# Nanobody mutations at a strand-and-loop surface of SsrA-binding protein

The nanobody covers a patch of SsrA-binding protein from a Lentisphaerota bacterium, where strands bearing exposed hydrophobic side chains meet a largely polar loop. All structures and binding changes described here are computed, and none has been checked by measurement.

Target: MTGKGKRKQDNGVLATNRKAFHDYTILEKLEVGIALVGTEVKVLRGGGVGLTGAYVRVENGSLWLMQANFPPYSFGNRFNHESLRPRRLLAHKREIRRLQALQEQKGLTLIPLRFYVAPKTGRIKLEIGVGRGKQQADKRETLRRREADLDARRAMASHGRR

Starting nanobody: QVQLVESGGGVVQTGDSLMLSCTVSGHTSSVAWMGWFRQTPRKQREFVAAIMWQVSYPIYGNSVKGRFTVSRDNAKNMVYLRMNSLKPEDTAVYFCAVLLDERGSGSNPESYDYWGQGTQVTVSS

In silico complex, binder last:
Amino acid sequence: MTGKGKRKQDNGVLATNRKAFHDYTILEKLEVGIALVGTEVKVLRGGGVGLTGAYVRVENGSLWLMQANFPPYSFGNRFNHESLRPRRLLAHKREIRRLQALQEQKGLTLIPLRFYVAPKTGRIKLEIGVGRGKQQADKRETLRRREADLDARRAMASHGRR
Amino acid sequence: QVQLVESGGGVVQTGDSLMLSCTVSGHTSSVAWMGWFRQTPRKQREFVAAIMWQVSYPIYGNSVKGRFTVSRDNAKNMVYLRMNSLKPEDTAVYFCAVLLDERGSGSNPESYDYWGQGTQVTVSS
């Protein structure tokens, strides 16, 4: 048995939302299933799916992937898919209710993070995240650090006079 | 097991607006797409607009994009087609239709499972 060339880094990742990690602080993550048609599966496995600008939404008690771009499959017949159609995500009812409550909180967004193949089942899964926008978080953290720095300077000035 | 009734058709002049309504009844829990199609006597049915029932996702035919708006009201089991800037070319019988498979093609009339009886829209010069 040889260990050479046994890089086990093929984790089955099919698409990653890199912009999401720049724009959001990811507070928690959840693995969900997704309902796809055959041409969408082929495009996704071929690396053609874009998640930039996509989001996740609870509507009418169901979880939906919105604005994910599944381009037409180049070798598909006349039954190709619509590129931006909402796609139903599969999660437990209690998870969907929790996500609905979170999406109603100010500053929180549900974001698709990555598509991958689950190694045991071979099924395509989506990891979604609960994200907080970094511009708002950066502003609050900046203000807190300025106030802490000012308090530290006041404390040091008081001690130094004594 | 789904019944569809269109209303709101009539005679209008070029440039006018008109709103069509479609009431959906029966086994509505399985509805995935609501579509609007139109037909003149010598042509096959033309796709006008459609919207998904469970999540708001409207799509439009090229000839009506920017002029027509499709919307739905799940609480009232209704779908609407607001038609602005009407032209004589928009004269047709307009049909409401239901497609039960959310993965089906909302723009393809052959994908649709149930059809209404139609309502006439006539746009005068």
């Amino acid at each position: 048995m040889t260990g050479k060339g046994k890089r086990k880094q093929d984790n089955g990742v099919l698409a990653t939302n890199r912009k999401a990690f720049h724009d959001y602080t990811i507070l928690e993550k959840l693995e969900v299933g997704i309902a796809l048609v055959g041409t969408e599966v082929k495009v996704l496995r071929g690396g053609g799916v874009g998640l930039t600008g996509a989001y996740v939404r609870v509507e009418n008690g169901s979880l939906w992937l919105m604005q994910a771009n599944f381009p037409p499959y180049s070798f598909g017949n006349r039954f190709n898919h619509e590129s931006l159609r909402p796609r139903r995500l599969l999660a437990h009812k209690r998870e969907i209710r929790r996500l609905q409550a979170l999406q109603e909180q100010k500053g929180l967004t549900l974001i698709p993070l990555r598509f991958y193949v689950a190694p045991k089942t071979g099924r395509i899964k989506l990891e979604i995240g609960v994200g907080r926008g970094k511009q708002q978080a950066d502003k609050r953290e900046t203000l807190r650090r300025r106030e802490a720095d000012l308090d530290a300077r006041r404390a040091m000035a008081s001690h130094g006079r004594r | 097991q789904v019944q569809l009734v269109e209303s709101g058709g009539g005679v209008v002049q070029t440039g006018d607006s008109l709103m069509l309504s479609c009431t959906v009844s029966g086994h509505t829990s399985s509805v995935a797409w609501m579509g609007w199609f139109r037909q003149t006597p010598r042509k096959q049915r033309e796709f006008v607009a459609a919207i998904m029932w469970q999540v708001s996702y409207p799509i439009y035919g090229n000839s009506v994009k920017g002029r027509f708006t499709v919307s739905r009201d799940n609480a009232k089991n209704m779908v609407y087609l607001r038609m602005n800037s009407l032209k004589p070319e928009d004269t047709a019988v307009y049909f409401c239709a239901v497609l039960l498979d959310e993965r089906g093609s909302g723009s393809n009339p052959e994908s649709y499972d149930y059809w209404g009886q139609g309502t006439q829209v006539t746009v005068s010069s």

Numbering is sequential along each chain and follows no antibody scheme. Initially, the binder's CDR2 lies over target Trp64, Met66 and Pro86, while CDR3 reaches target Arg85 and Arg88. Binder framework residue Arg72 forms a salt bridge with target Glu59. Each variant mutates the binder and is compared with its parent, the best design up to that point.

## V55G + R103A

Val55 in CDR2 packs against target Glu59, Trp64, Met66 and Pro86, and Arg103 in CDR3 lies against target Val37 and Arg85. V55G + R103A greatly weakens predicted binding. No reliable pose emerges. Removing a side chain that bridges four target residues is a plausible cause, although the two truncations are not separated.

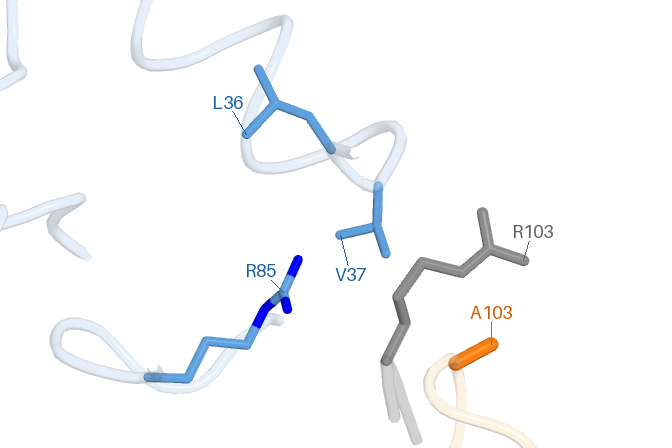
R103A overlaid on the parent's pose near target Val37 and Arg85, with the old side chain gray, the new one orange and target residues blue. Here and below, any dashes link polar atoms that lie close in one sampled model; the description keeps to bonds found in a majority of the models.

## W33Y + Q54P + V55S + S56P

Trp33 in CDR1 grazes target Glu82. In CDR2, Gln54 touches target Trp64 and hydrogen-bonds through its backbone to target Asn60, Val55 covers the hydrophobic patch, and Ser56 brushes target Glu59. According to the prediction, this variant binds far worse than the parent. Its placement is uncertain. Two prolines may distort CDR2, and serine offers little nonpolar surface.

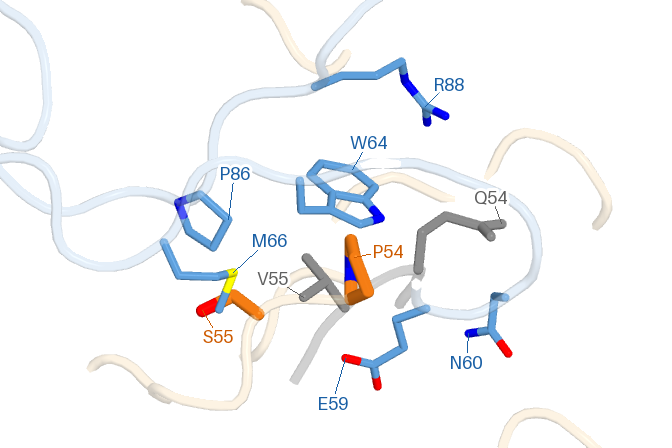
V55S and Q54P overlaid on the parent's pose near target Glu59, Asn60, Trp64 and Pro86.

## V55M + S56E + Y57T + G106H

Beside Val55 and the lightly engaged Ser56, Tyr57 rests on target Leu84, Arg85 and Pro86. Gly106 in CDR3 skims target Glu82. If we introduce these mutations, we expect looser binding.

Met55 misses target Pro86, Thr57 packs only on target Met66, and the Arg72 salt bridge disappears. Glu56 stays marginal. His106 packs on target Glu82, but this apparently cannot offset the thinner CDR2 contact.

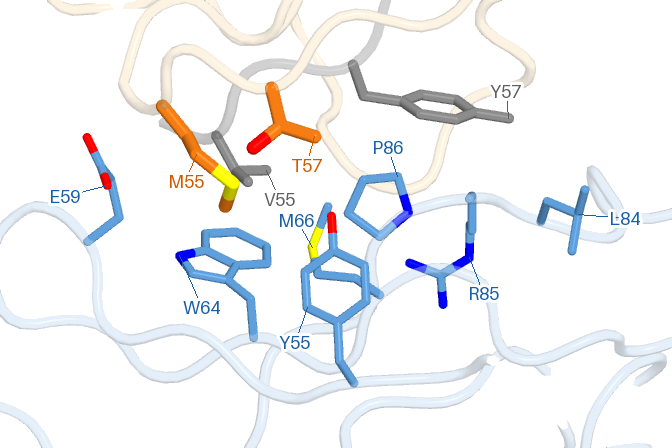
V55M and Y57T near target Trp64, Met66, Leu84 and Pro86.

## V55I + S105T + G106A + S107K

Val55 occupies the hydrophobic patch, whereas Ser105, Gly106 and Ser107 only graze target Glu82. The modelled variant seems to bind about as strongly as the parent, which is retained.

Ile55 keeps all of valine's partners, suggesting that another β-branched side chain fits. Thr105 packs on target Phe79 and hydrogen-bonds to its backbone, while Ala106 and Lys107 add little contact. Loss of the Arg72 salt bridge and of binder Glu102's packing on target Trp64 may cancel the gains.

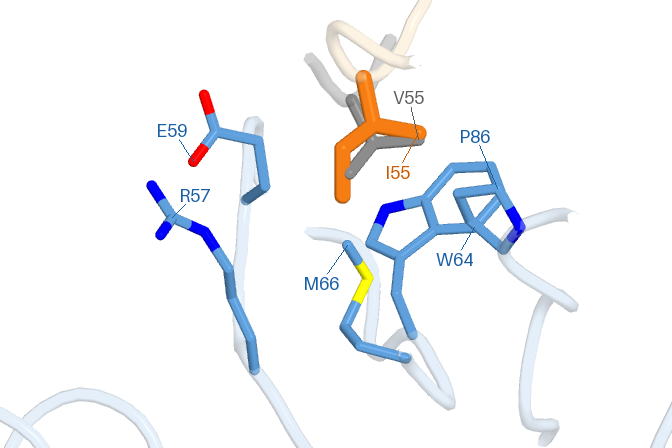
V55I near target Glu59, Trp64, Met66 and Pro86.

## V55L + Y57V

Val55 and Tyr57 both contact target Pro86, from the strand and loop sides respectively. In the model, V55L + Y57V appears highly unfavorable to binding. No dependable pose is found. Leucine branches farther from the backbone than valine, and valine lacks tyrosine's reach, so either mutation could spoil the fit.

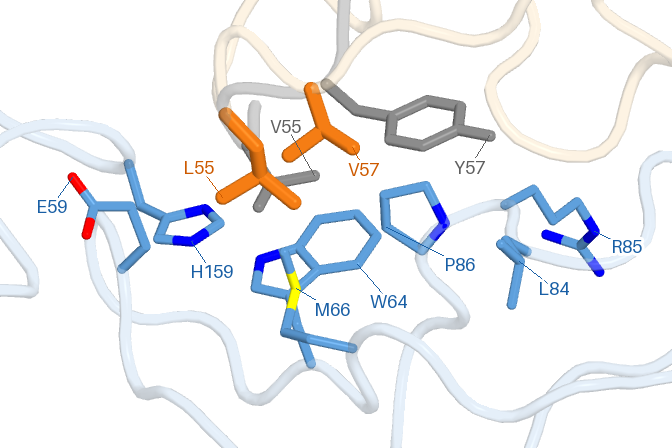
V55L and Y57V near target Trp64, Met66, Leu84 and Pro86.

## W53R + G106Y

Trp53 in CDR2 makes glancing contact with target Asn60, as Gly106 does with target Glu82. W53R + G106Y improves predicted binding, and the variant becomes the parent.

Tyr106 packs on target Glu82 and Arg85 and forms a backbone hydrogen bond to that glutamate. Binder Ser105 also bonds to it, and binder Tyr57 shifts its packing toward target Met66. Arg53 remains peripheral, so the ring lying against long charged side chains is the likelier contributor, though it is not tested alone.

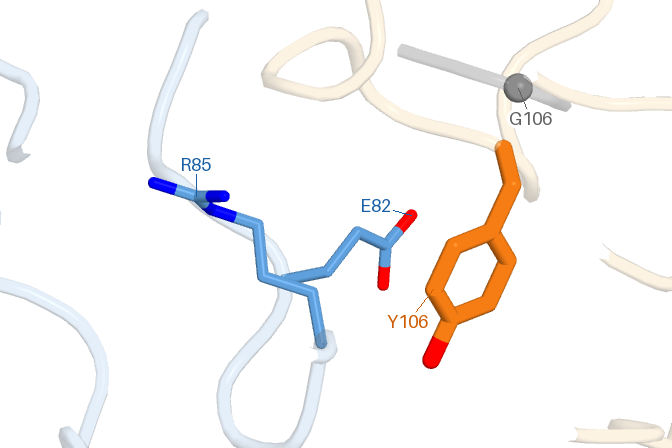
G106Y near target Glu82 and Arg85.

## M52L + Y106N

Met52 in CDR2 contacts target Trp64 and Pro86, and Tyr106 covers target Glu82 and Arg85. According to the prediction, this variant binds worse than the parent. Leu52 keeps methionine's partners, but Asn106 scarcely reaches the glutamate, and binder Ser56 and Ser105 lose hydrogen bonds. The missing ring is the more evident explanation.

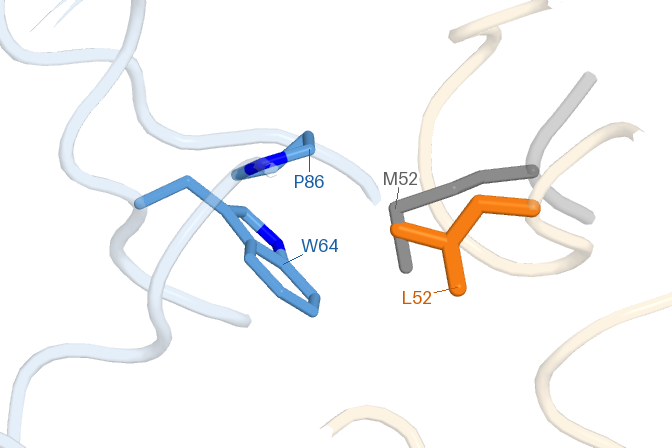
M52L near target Trp64 and Pro86.

## S56F + Y57V + Y106N + S107D

The Ser56 backbone bonds to target Glu59. Tyr57 packs on target Met66 and Pro86 and bonds to the backbone of target Leu84. Tyr106 and Ser107 both bond to target Glu82. If we introduce these mutations, we expect much looser binding. The model cannot place the binder with confidence. Both tyrosine rings are gone, and Asp107 may repel the glutamate.

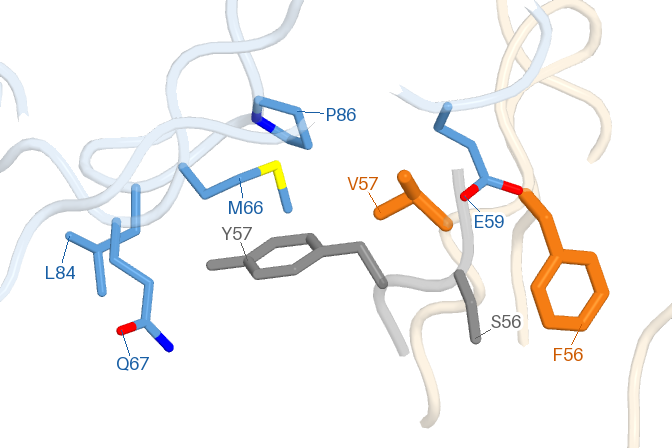
Y57V and S56F near target Glu59, Met66, Leu84 and Pro86.

## R103E + S105G + S107Y + N108G

In CDR3, Arg103 lies on target Val37 and Arg85. Ser105 and Ser107 hydrogen-bond to target Glu82, which Asn108 just brushes. The modelled variant seems to bind less strongly than the parent.

Glu103 preserves arginine's packing, and Tyr107 packs on the glutamate and keeps its backbone bond. However, both serine hydroxyl bonds vanish and Gly108 makes no lasting contact. Poorer hydrogen bonding and a more flexible loop may account for the decline.

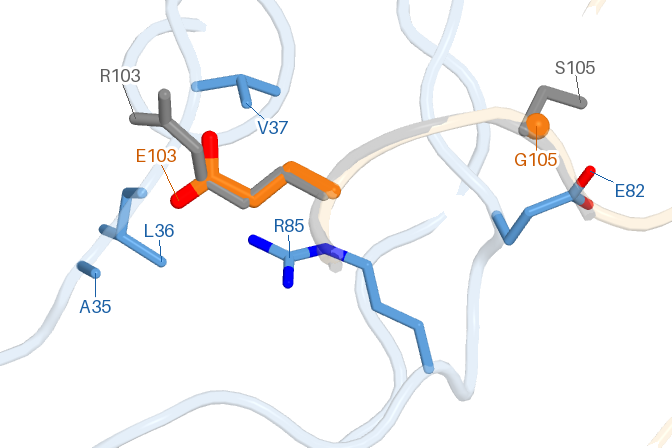
R103E and S105G near target Val37, Glu82 and Arg85.

## V55M + E102Q

Val55 and CDR3 residue Glu102 both touch target Trp64, and Glu102 forms a salt bridge with target Arg88. In the model, V55M + E102Q appears strongly unfavorable to binding.

The pose shifts. Gln102 gives up the salt bridge for hydrogen bonds to target Arg85 and the target Pro86 backbone. Met55 again misses that proline, and binder Gln54 and Ser56 lose their backbone bonds. Charge and shape probably both help hold the binder in register.

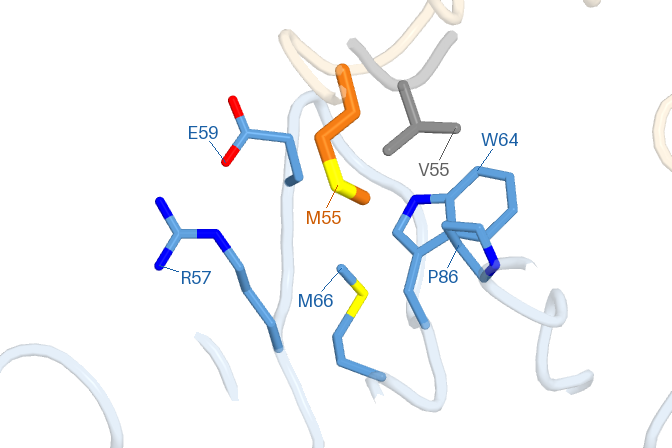
V55M near target Glu59, Trp64, Met66 and Pro86.

## S56G + Y106G

Ser56 bonds through its backbone to target Glu59, while Tyr106 lies on target Glu82 and Arg85. S56G + Y106G weakens predicted binding. Gly56 disengages, Gly106 only skims target Glu82, and binder Tyr57 loses its hold on target Met66 and Leu84. Since Arg53 is still present, the result is consistent with Tyr106 driving the earlier gain, although S56G confounds the comparison.

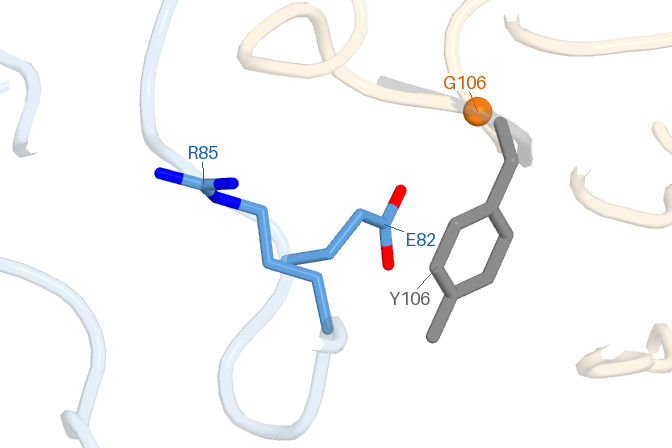
Y106G near target Glu82 and Arg85.

## L99A + R103A + G104I + S105R

In CDR3, Leu99 has no persistent target contact, Arg103 touches target Val37 and Arg85, Gly104 grazes target Glu82, and Ser105 bonds to that glutamate. According to the prediction, this variant binds better than the parent, and all four mutations are carried forward.

Arg105 packs on target Glu82, forms a salt bridge with it and bonds to the backbone of target Asn80. This may outweigh the bonds lost by binder Ser107. Ala103 still touches target Arg85, without placing a positive charge beside it. Ala99 and Ile104 add little contact. The tolerance of R103A here points toward V55G as the problem in the first variant.

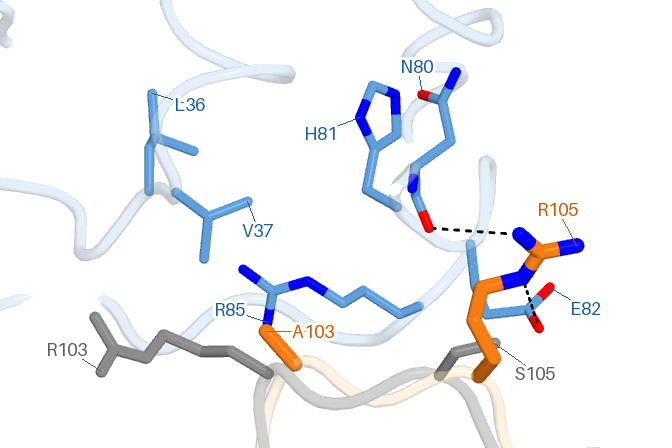
S105R and R103A near target Asn80, Glu82 and Arg85.

## S56K + E102Y

Ser56 supplies a backbone bond to target Glu59, and Glu102 contacts target Trp64 and pairs with target Arg88. If we introduce S56K + E102Y, we expect far looser binding. No convincing pose results. As with E102Q, the negative charge is removed, which suggests that the salt bridge matters, though Lys56 may also interfere.

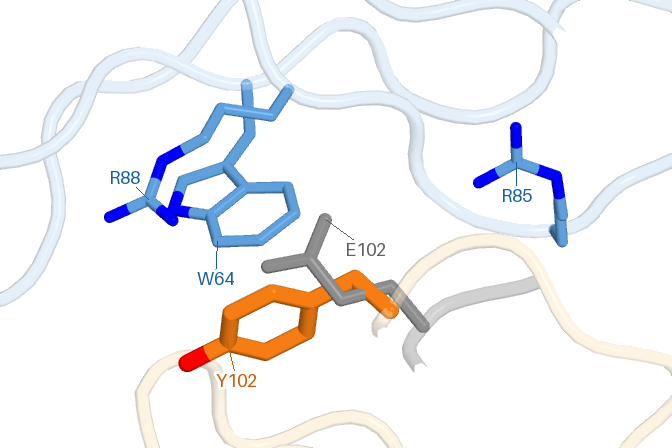
E102Y near target Trp64, Arg85 and Arg88.

## Y57W + Y106L

Tyr57 packs on target Met66 and Pro86 and bonds to the target Leu84 backbone. Tyr106 packs on and bonds to target Glu82. The modelled variant seems to bind less strongly than the parent.

Trp57 bonds to target Gln67 and spreads along the target loop, but gives up the methionine contact and the backbone bond. Leu106 packs without a hydrogen bond, and binder Arg105 loses its bond to target Asn80. Hydrophobic bulk apparently does not replace these polar links.

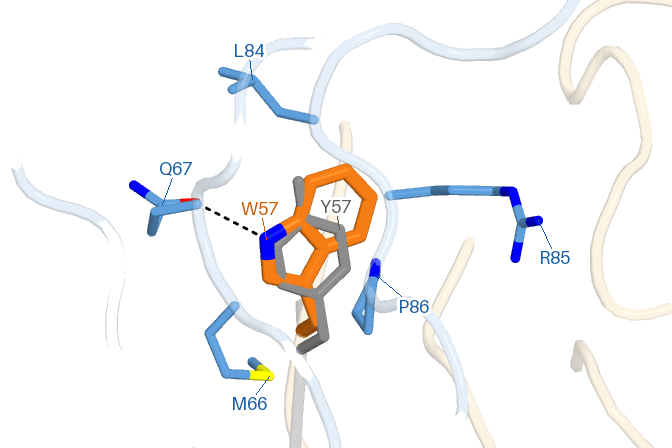
Y57W near target Met66, Gln67, Leu84 and Pro86.

## R53K + Y57F + I104N + R105Y

Arg53 and Ile104 lightly touch target Asn60 and Glu82, respectively. Tyr57 bonds to the target Leu84 backbone, and Arg105 links target Asn80 and Glu82. In the model, this combination appears highly unfavorable to binding.

Lys53 and Asn104 stay peripheral. Phe57 still packs but lacks the bonding hydroxyl, and Tyr105 rests on target His81 and Glu82 without arginine's salt bridge or hydrogen bond. With packing largely preserved, the missing polar interactions are the probable cause.

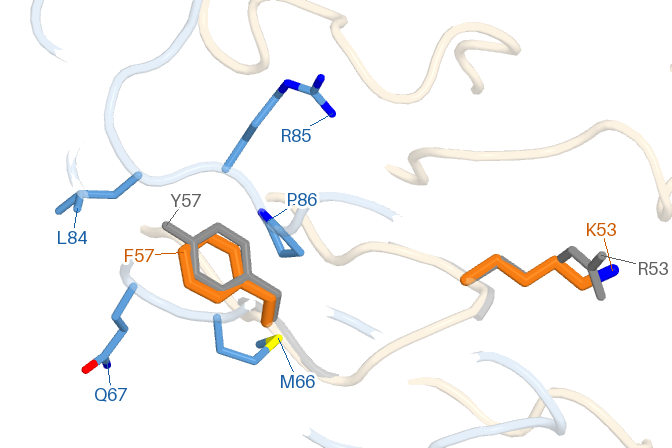
Y57F and R53K, with target Met66, Leu84 and Pro86.

## V55K + R105L

Val55 covers the hydrophobic patch, and Arg105 pairs with target Glu82. V55K + R105L sharply weakens predicted binding. The pose is left unresolved. Lysine brings charge to a mostly nonpolar site and leucine removes it from a polar one, so both mutations may be mismatched.

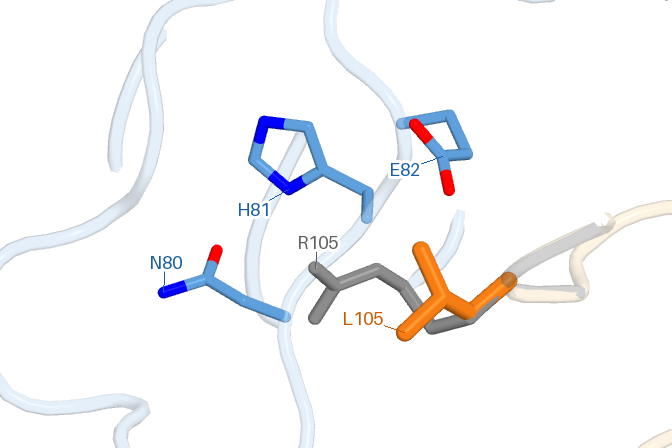
R105L overlaid on the parent's pose near target Asn80, His81 and Glu82.

## The resulting design and the target's preferences

The best design carries W53R + L99A + R103A + G104I + S105R + G106Y. It has a confidently modelled interface and is predicted to bind far better than the starting nanobody.

Final nanobody: QVQLVESGGGVVQTGDSLMLSCTVSGHTSSVAWMGWFRQTPRKQREFVAAIMRQVSYPIYGNSVKGRFTVSRDNAKNMVYLRMNSLKPEDTAVYFCAVALDEAIRYSNPESYDYWGQGTQVTVSS

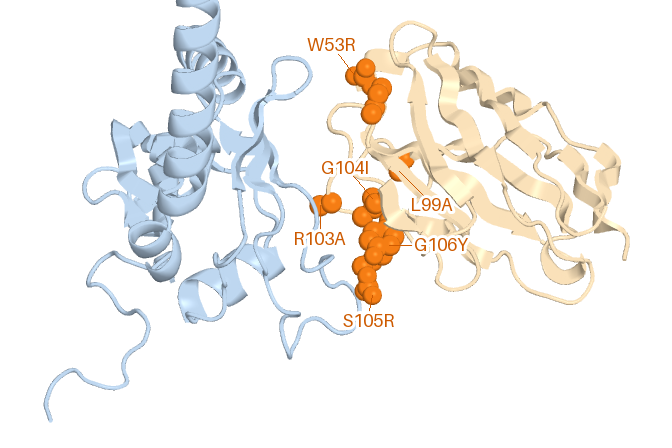
The whole final complex, with the target pale blue, the binder pale orange and side chains that differ from the start as orange spheres.

Because every variant combines mutations, preferences at single positions remain inferences. Over target Trp64, Met66 and Pro86, the predictions favor nonpolar CDR2 packing: methionine at binder position 52 and β-branched valine, or perhaps isoleucine, at 55. They favor tyrosine at 57, whose ring packs while its hydroxyl can reach the target Leu84 backbone, and retention of Gln54 and Ser56 with their backbone bonds.

Around this patch, they favor complementary charges: binder Glu102 against target Arg88, binder Arg72 against target Glu59, and binder Arg105 against target Glu82, with binder Tyr106 packed alongside. Binder position 103 can be small, and 53, 99 and 104 make little direct contact.

The predictions argue against prolines in CDR2, tiny, polar or non-β-branched residues at 55, replacing either interface tyrosine, and removing the charge of Glu102 or Arg105.